Designing a nanobody against a polyketide cyclase

The target is a polyketide cyclase from Gammaproteobacteria: MKKILILSSLFTSLIFTTITAHATEPSIETSKVTSAKSEAIDKVSAQNKRIVTDFYEGVFLKHKVKEYADRYIGQQYIQHNPNVPDGKAPFVNFFTEKFQKNPQAKNEIKRAIAEGNLVVLHVHSTENEKDRGRAIVDIFRVENGKIVEHWDVIQNIPEQSKNTNTMF

The starting nanobody, numbered sequentially like the target, is: QVQLVESGGGMVQPGGSLRLSCAASGFSSWFGSMSWVRRAPGKGPEWVSTILLYYGTTDYADSVKGRFTISRDNAKNTLYLQMNSLKPEDTALYYCAKSETNSTTNYDYWGQGTQVTVSS

The predicted pose of the binder on its target:
């Protein structure tokens, strides 16, 4: 992504009685600093989104659980799902066993949103082609290029809906 | 060895409540499902409710929706079925079952069952 340093049109120099244009310096400098900070956050966000998306697809579509967990999960993996202990090992053990028993199981990313070190995935999880499945929101924290923390929220997909849209 | 032991059945008047328990032991799998299945006199097995162990989500047969609540105490490794507003047609032998998958139709382990009788 190209960083653009935009100098405001307010080049008000040292014109003495019209220093008001340079006295808008705080807003120009604040705008420039805010713009540069926003671009840095966008770059980190995009990088972290790629990390989490590659990890997620490697695990939940390719079923290469240990490979992608070893590549992307950090020394800590803090788990907020009350049914799952902390750590890489429980993650690897659960999903390796799941995909051995359910080779058609998959989690498909419908949306990915990232802001700084947080990445949010909106996911359709199914056990097989006949399964309506679950809507999942997975949240990951990335630190120094590694996934170190996870939350989730899960909702069963009902047979009937009051609208004509899917849950995705 | 996986063992499932149900308790809490008994006789109750229509409109009453019961809480069934299923003490589980001998498994360390953190995924799959646990379910309640009932068998009424002269009928085949009827699925009642399921909880997924990894996700914690629940599902219910239409006949019990709004009256029954499945839950689990992870610390005690115990499955519960809270049954409210009981009806004579809820009379059945209630089984606790476990699947190694998220399936609601295939069960790998069964308890012995606990009888629930709803009558005046």
């Amino acid at each position: 992504m190209k960083k653009i340093l935009i100098l405001s049109s307010l080049f008000t120099s040292l014109i003495f009685t019209t220093i008001t244009a340079h006295a808008t310096e705080p807003s120009i400098e604040t705008s420039k600093v805010t713009s540069a900070k926003s671009e840095a956050i966008d770059k980190v966000s995009a990088q972290n989104k790629r990390i989490v998306t590659d990890f997620y697809e490697g695990v939940f579509l390719k079923h290469k659980v240990k490979e992608y967990a070893d590549r992307y999960i950090g020394q800590q993996y803090i788990q907020h799902n009350p049914n799952v202990p902390d750590g890489k090992a429980p993650f690897v053990n659960f999903f390796t066993e799941k995909f051995q028993k359910n080779p058609q199981a998959k989690n498909e990313i419908k949306r990915a949103i990232a802001e700084g070190n947080l990445v949010v995935l909106h996911v359709h999880s199914t056990e097989n082609e006949k399964d309506r499945g679950r809507a999942i929101v997975d949240i990951f924290r990335v630190e120094n290029g590694k996934i170190v923390e996870h939350w989730d929220v899960i909702q069963n997909i009902p047979e009937q809906s009051k609208n004509t849209n899917t849950m995705f | 060895q996986v063992q499932l032991v149900e308790s809490g059945g008994g006789m109750v008047q229509p409109g009453g409540s019961l809480r069934l328990s299923c003490a589980a032991s001998g498994f360390s799998s953190w995924f799959g499902s646990m379910s309640w299945v009932r068998r009424a006199p002269g009928k085949g097995p009827e699925w009642v409710s399921t909880i997924l162990l990894y996700y914690g989500t629940t599902d219910y047969a239409d006949s019990v929706k709004g009256r029954f609540t499945i839950s689990r105490d992870n610390a005690k490794n115990t499955l519960y079925l809270q049954m409210n507003s009981l009806k004579p047609e809820d009379t059945a032998l209630y089984y606790c079952a476990k699947s190694e998958t998220n399936s609601t139709t295939n069960y790998d382990y069964w308890g012995q069952g606990t009888q629930v009788t709803v009558s005046s």

All structures and binding outcomes here are computed predictions, not measurements.

Problem: What does Y54Q do to the binder? Its Y54, in CDR2, rests against target V84, F94 and F95 and makes backbone hydrogen bonds to N81 and N83.

Solution: The result is a predicted loss, so the starting design stays. The variant cannot be placed reliably on the target. Polar glutamine is probably a poor substitute for an aromatic ring in this hydrophobic patch.

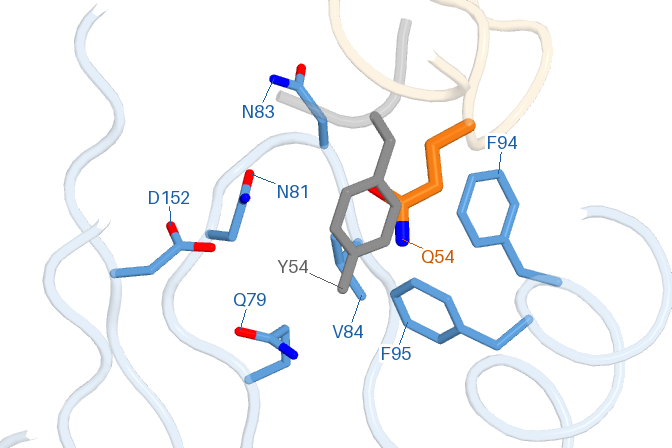
Y54Q, with the old side chain in gray, the new one in orange and target residues, including V84, F94 and F95, in blue. These views use one predicted model apiece and draw its polar contacts as dashes; only those that persist from model to model count as bonds in the text.

Problem: How do W30T and F31H fare together in CDR1? Binder W30 touches target P85 and F94, while binder F31 lies along the target's helical E97, K98 and K101.

Solution: The pair gives a predicted loss and is dropped. No dependable binding pose emerges. Making both positions more polar may weaken their packing, though neither substitution is tested alone.

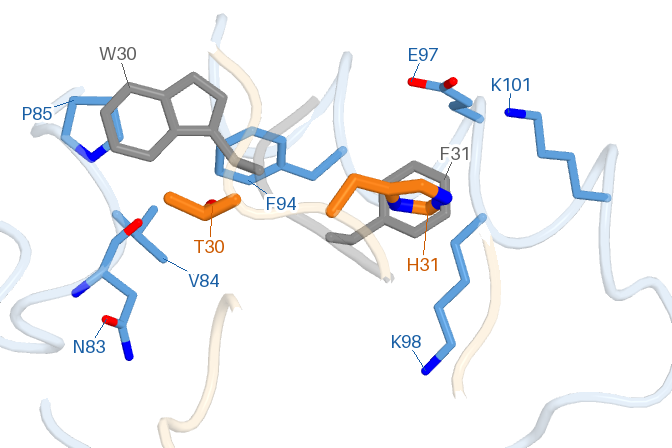
W30T and F31H, laid onto the earlier design's pose, near target P85, F94, E97, K98 and K101.

Problem: What about W30I and F31L? These replace the same binder rings, one against target P85 and F94, the other against E97, K98 and K101.

Solution: This is a large predicted gain, and the variant becomes the best design so far. Binder I30 keeps target F94 but gives up P85, while L31 keeps its predecessor's partners and adds F94. Binder Y55 loses touch with target R134. Smaller side chains that remain hydrophobic may fit the helix better, but the credit belongs to the pair.

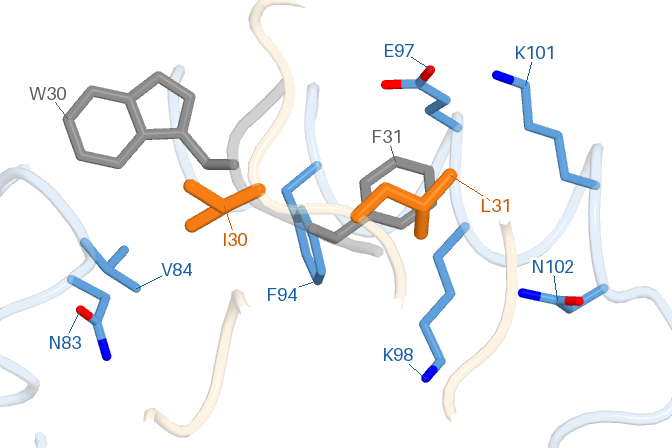
W30I and F31L beside target F94, E97, K98 and K101.

Problem: What happens with S29N and D59T? Binder S29 only grazes target E97, and binder D59 sits just within reach of target N156.

Solution: A predicted loss follows, and neither is kept. Binder N29 hydrogen-bonds to E97, and T59 settles against N156. Binder I30 also reaches target V84, and binder T57 gains a hydrogen bond to N156. These added contacts do not explain the loss.

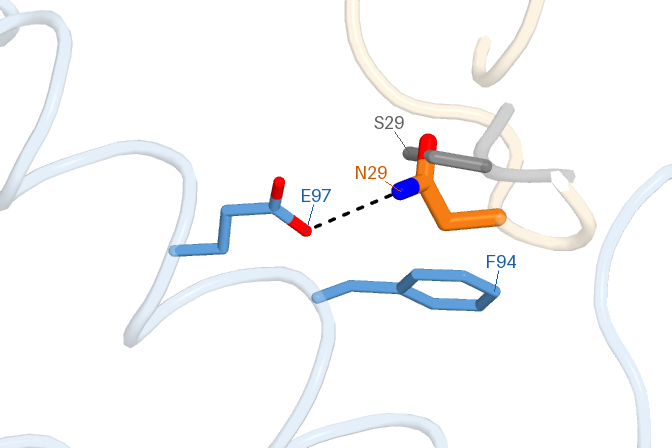
S29N beside target F94 and E97.

Problem: How does CDR3 respond to T101G and N102G? Binder T101 leans on target N102, while the binder's own N102 touches and hydrogen-bonds to target E127.

Solution: The variant is set aside with a predicted loss. G101 only brushes the target, and G102 has no lasting contact. Binder E100 gains packing against target K101 and a backbone hydrogen bond to target N102, but binder L31 loses K101. The glycines probably sacrifice useful side-chain contacts and loosen the loop.

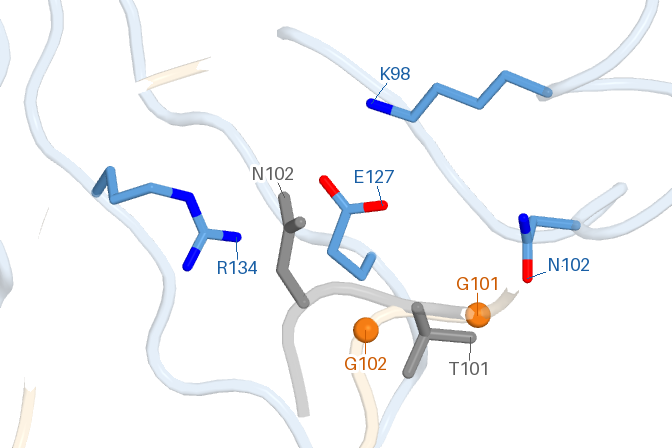
T101G and N102G near target K98, N102, E127 and R134.

Problem: What is the effect of Y55W? Binder Y55 lies on the target's strand residues I136 and I154.

Solution: Predicted binding is about the same, so tyrosine stays. Tryptophan keeps both isoleucines and adds target R134, while binder I30 picks up target V84. The site seems to accommodate a larger ring without rewarding it.

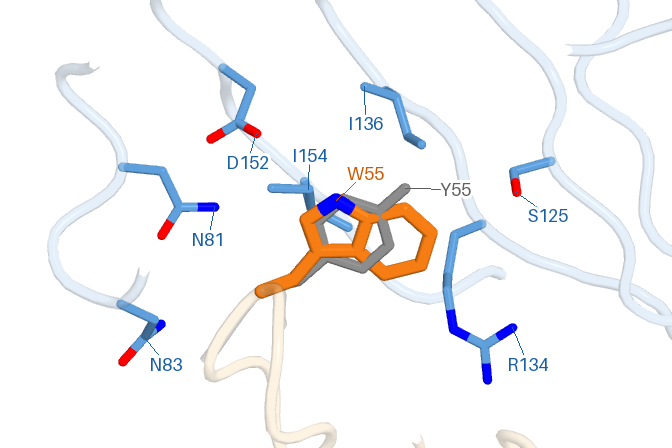
Y55W beside target R134, I136 and I154.

Problem: How does Y54L compare? The binder's tyrosine contacts target V84, F94 and F95, with backbone hydrogen bonds to N81 and N83.

Solution: It brings a large predicted loss and is discarded. The model finds no convincing placement for the binder. Since leucine and glutamine both fall short, the patch probably needs the size and flat shape of a ring, beyond simple hydrophobicity.

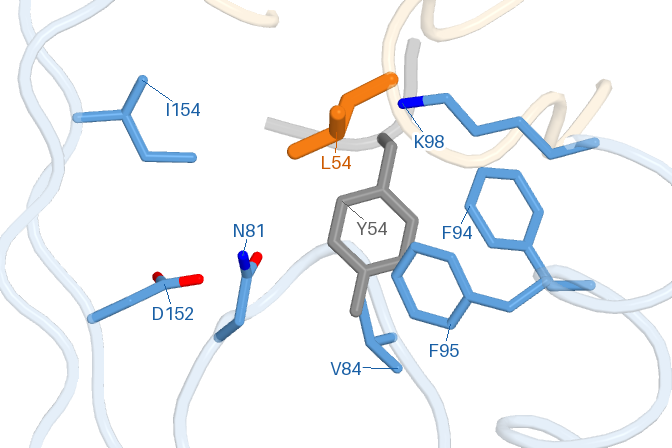
Y54L among target N81, V84, F94 and F95.

Problem: What comes of T101I? Binder T101 rests against target N102.

Solution: A large predicted gain makes this the best design so far, with I101 joining I30 and L31. The isoleucine keeps target N102 and adds E127, and binder Y55 regains target R134. Isoleucine branches like threonine but offers more nonpolar surface, which likely fills this space better. Even polar target residues have carbon atoms to pack against.

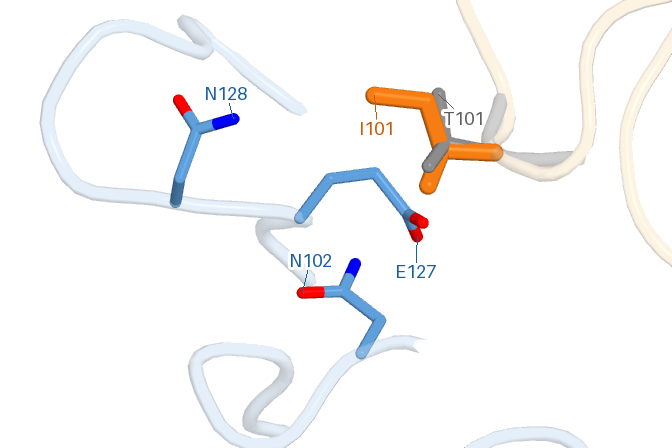
T101I beside target N102, E127 and N128.

Problem: What do L31V and Y54T do together? Binder L31 touches target F94, E97, K98 and K101. Binder Y54 meets target V84, F94 and F95 and has backbone bonds to N81 and N83.

Solution: They cause a large predicted loss and are not kept. The pose is too uncertain to assign contacts. Removing the ring at 54 could account for this, given the earlier substitutions there, so valine's own effect is unknown.

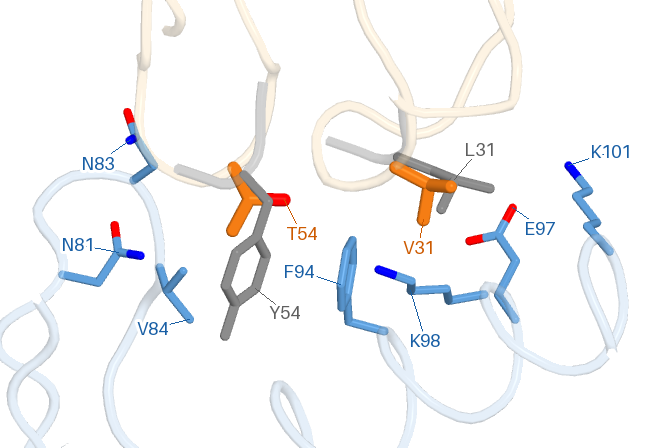
L31V and Y54T, laid onto the earlier design's pose, near target V84, F94, E97 and K98.

Problem: Where do Y55F and D59N lead? Binder Y55 contacts target R134, I136 and I154, and binder D59 skims target N156.

Solution: They lead to a predicted loss, leaving the best design so far unchanged. Both new residues keep the old contacts, and binder I30 and I101 add target V84 and K101, respectively. However, binder N102 loses its backbone hydrogen bond to target E127. That bond, the tyrosine hydroxyl or the aspartate's charge could matter, and this variant cannot separate them.

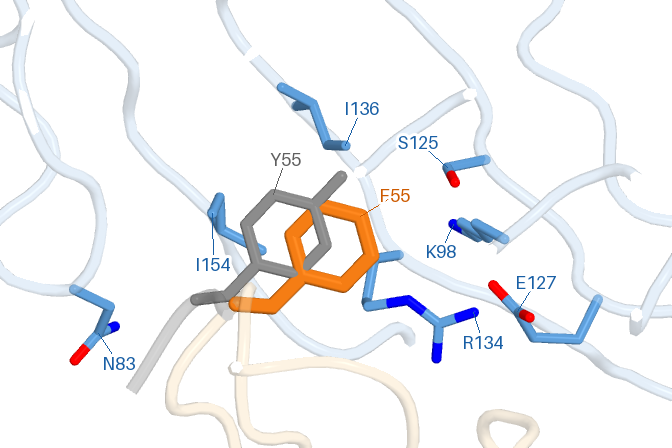
Y55F beside target E127, R134, I136 and I154.

Problem: What does G56R change? Binder G56 makes only glancing contact with target N83.

Solution: Glycine stays, because arginine gives a predicted loss. R56 lies against target P82 and N83. Binder L53 gains a backbone hydrogen bond to N83, while binder Y54 loses its own. The exchange suggests that arginine nudges the loop out of a preferred shape.

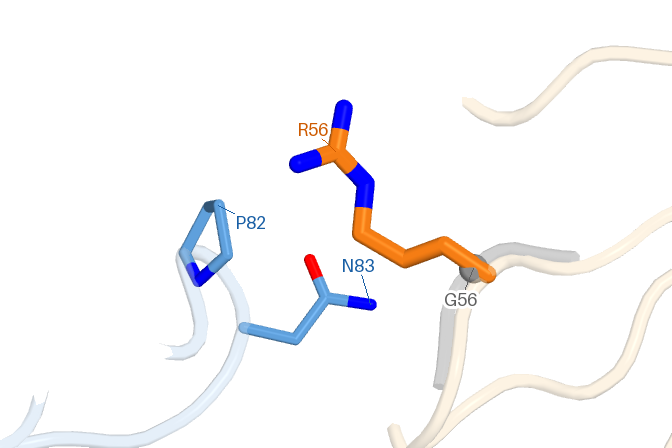
G56R beside target P82 and N83.

Problem: How do L31F and N102G fare? Binder L31 lies along target F94, E97, K98 and K101, and binder N102 holds target E127 through packing and hydrogen bonds.

Solution: The predicted loss is large, and both are dropped. F31 misses target K101, and G102 makes no persistent contact. Target N83 also loses its contact with binder I30 and its hydrogen bond with the binder's framework residue N74. Both variants containing G102 lose ground, which points to the grip on E127, though neither isolates it.

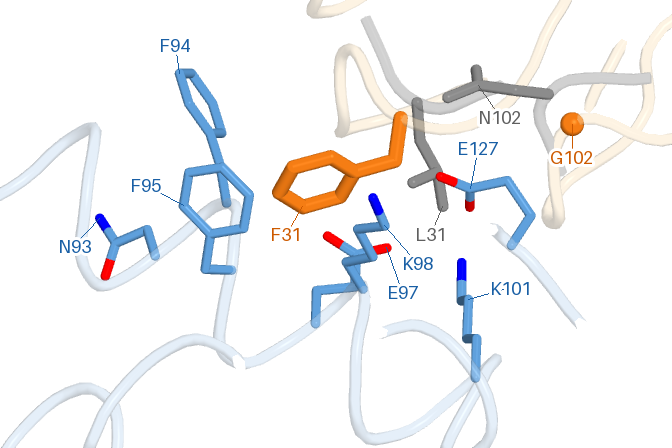
L31F and N102G near target F94, E97, K98, K101 and E127.

Problem: What happens with I30L? Binder I30 sits against target N83 and F94.

Solution: The prediction is essentially unchanged, and isoleucine remains. Leucine keeps both partners and adds target V84. Either hydrophobic shape appears to suit this spot.

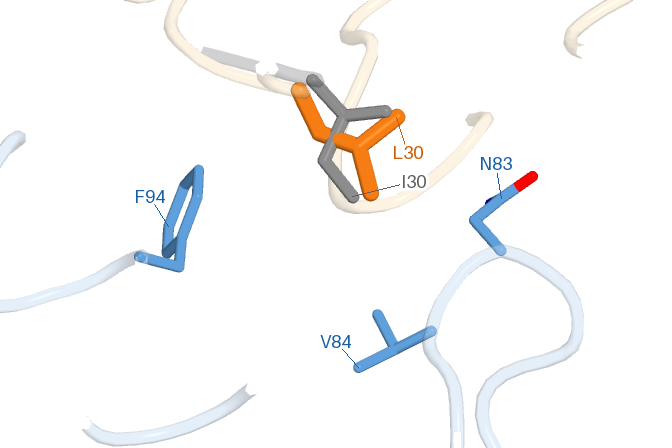
I30L beside target N83, V84 and F94.

Problem: What does N102Q do? Binder N102 rests on target E127 and forms both backbone and side-chain hydrogen bonds with it.

Solution: It produces a predicted loss, so asparagine stays. Glutamine preserves those interactions and also reaches target R134, so the contacts offer no explanation. One possibility is that its longer side chain costs more to hold in place.

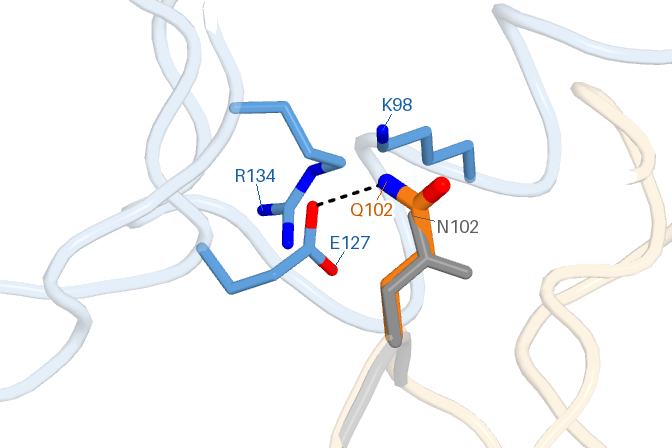
N102Q near target K98, E127 and R134.

Problem: How do Y54L and D59N behave as a pair? Binder Y54 touches target V84, F94 and F95 and has backbone bonds to N81 and N83, while binder D59 hardly meets target N156.

Solution: The pair is rejected with a large predicted loss. It has no trustworthy pose. Y54L alone behaves similarly in an earlier design, so the missing ring is the likely cause.

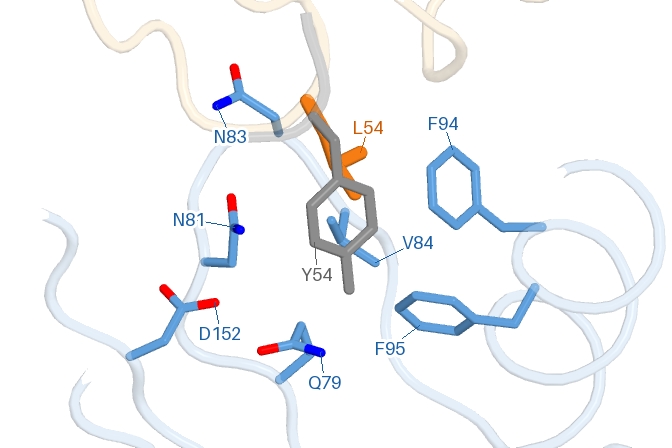
Y54L, laid onto the earlier design's pose, among target N81, N83, V84, F94 and F95.

Problem: What follows from Y55R and N102D? Binder Y55 covers target R134, I136 and I154, and binder N102 touches and hydrogen-bonds to target E127.

Solution: A large predicted loss rules the variant out. R55 keeps the isoleucines, loses R134 and forms salt bridges with target D138 and D152. D102 bridges to target K98 and keeps its packing and backbone bond with E127, but puts a negative charge beside that glutamate. Repulsion and the cost of burying charges may outweigh the new salt bridges, though each substitution's share is unknown.

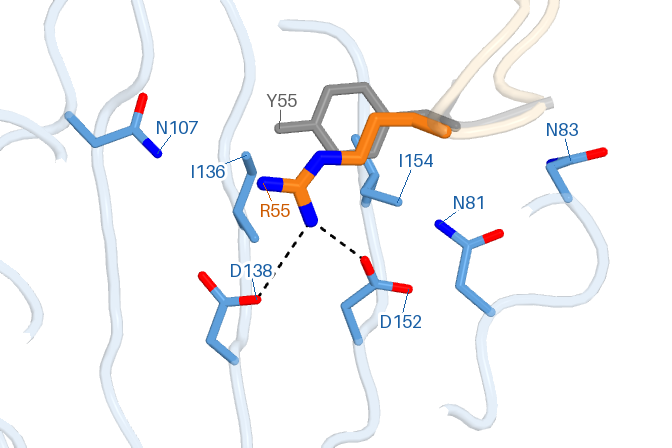
Y55R beside target I136, D138, D152 and I154.

Problem: What is the effect of T58Q? Binder T58 makes a backbone hydrogen bond to target N156.

Solution: Predicted binding holds about level, and threonine is retained. Glutamine makes the same bond, probably because a backbone interaction depends little on the side chain.

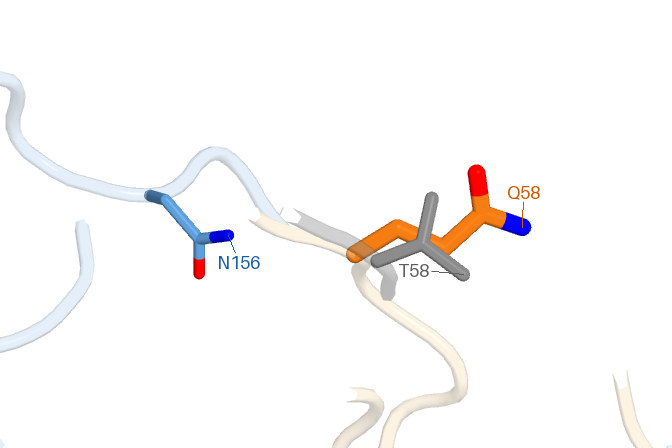
T58Q beside target N156.

The best design overall carries W30I, F31L and T101I, with a confidently modelled interface and a large predicted gain over the start: QVQLVESGGGMVQPGGSLRLSCAASGFSSILGSMSWVRRAPGKGPEWVSTILLYYGTTDYADSVKGRFTISRDNAKNTLYLQMNSLKPEDTALYYCAKSEINSTTNYDYWGQGTQVTVSS

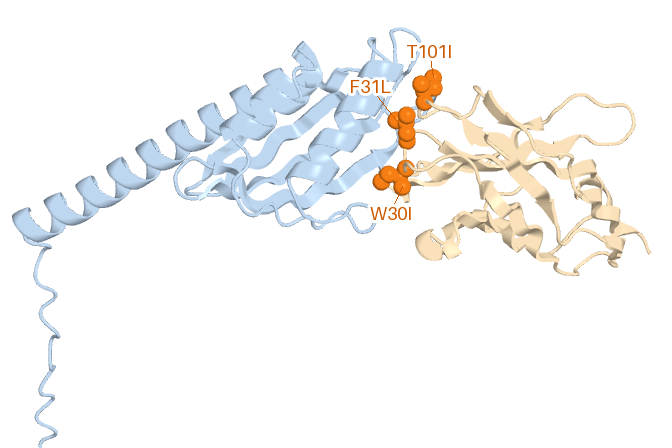
The final complex, with the target in pale blue, the binder in pale orange and the side chains that differ from the start as orange spheres.

The predictions favor a binder that keeps Y54 against the target's V84, F94 and F95 patch. Around it, they favor medium-sized hydrophobic side chains: isoleucine or leucine at 30 against target F94, leucine at 31 along the helix, and isoleucine at 101 against target N102 and E127. Binder position 55 does best with tyrosine or tryptophan over target I136 and I154, and position 102 with asparagine bonded to target E127. Binder position 58 accepts either threonine or glutamine.

They disfavor smaller, nonaromatic residues at binder position 54, arginine at 56, and the tested pairs of polar residues at 30 and 31, glycines at 101 and 102, and charges at 55 and 102. Every variant that replaces binder D59 also loses, although that position is never changed alone. Extra contacts, even salt bridges, do not by themselves bring a predicted gain against this target.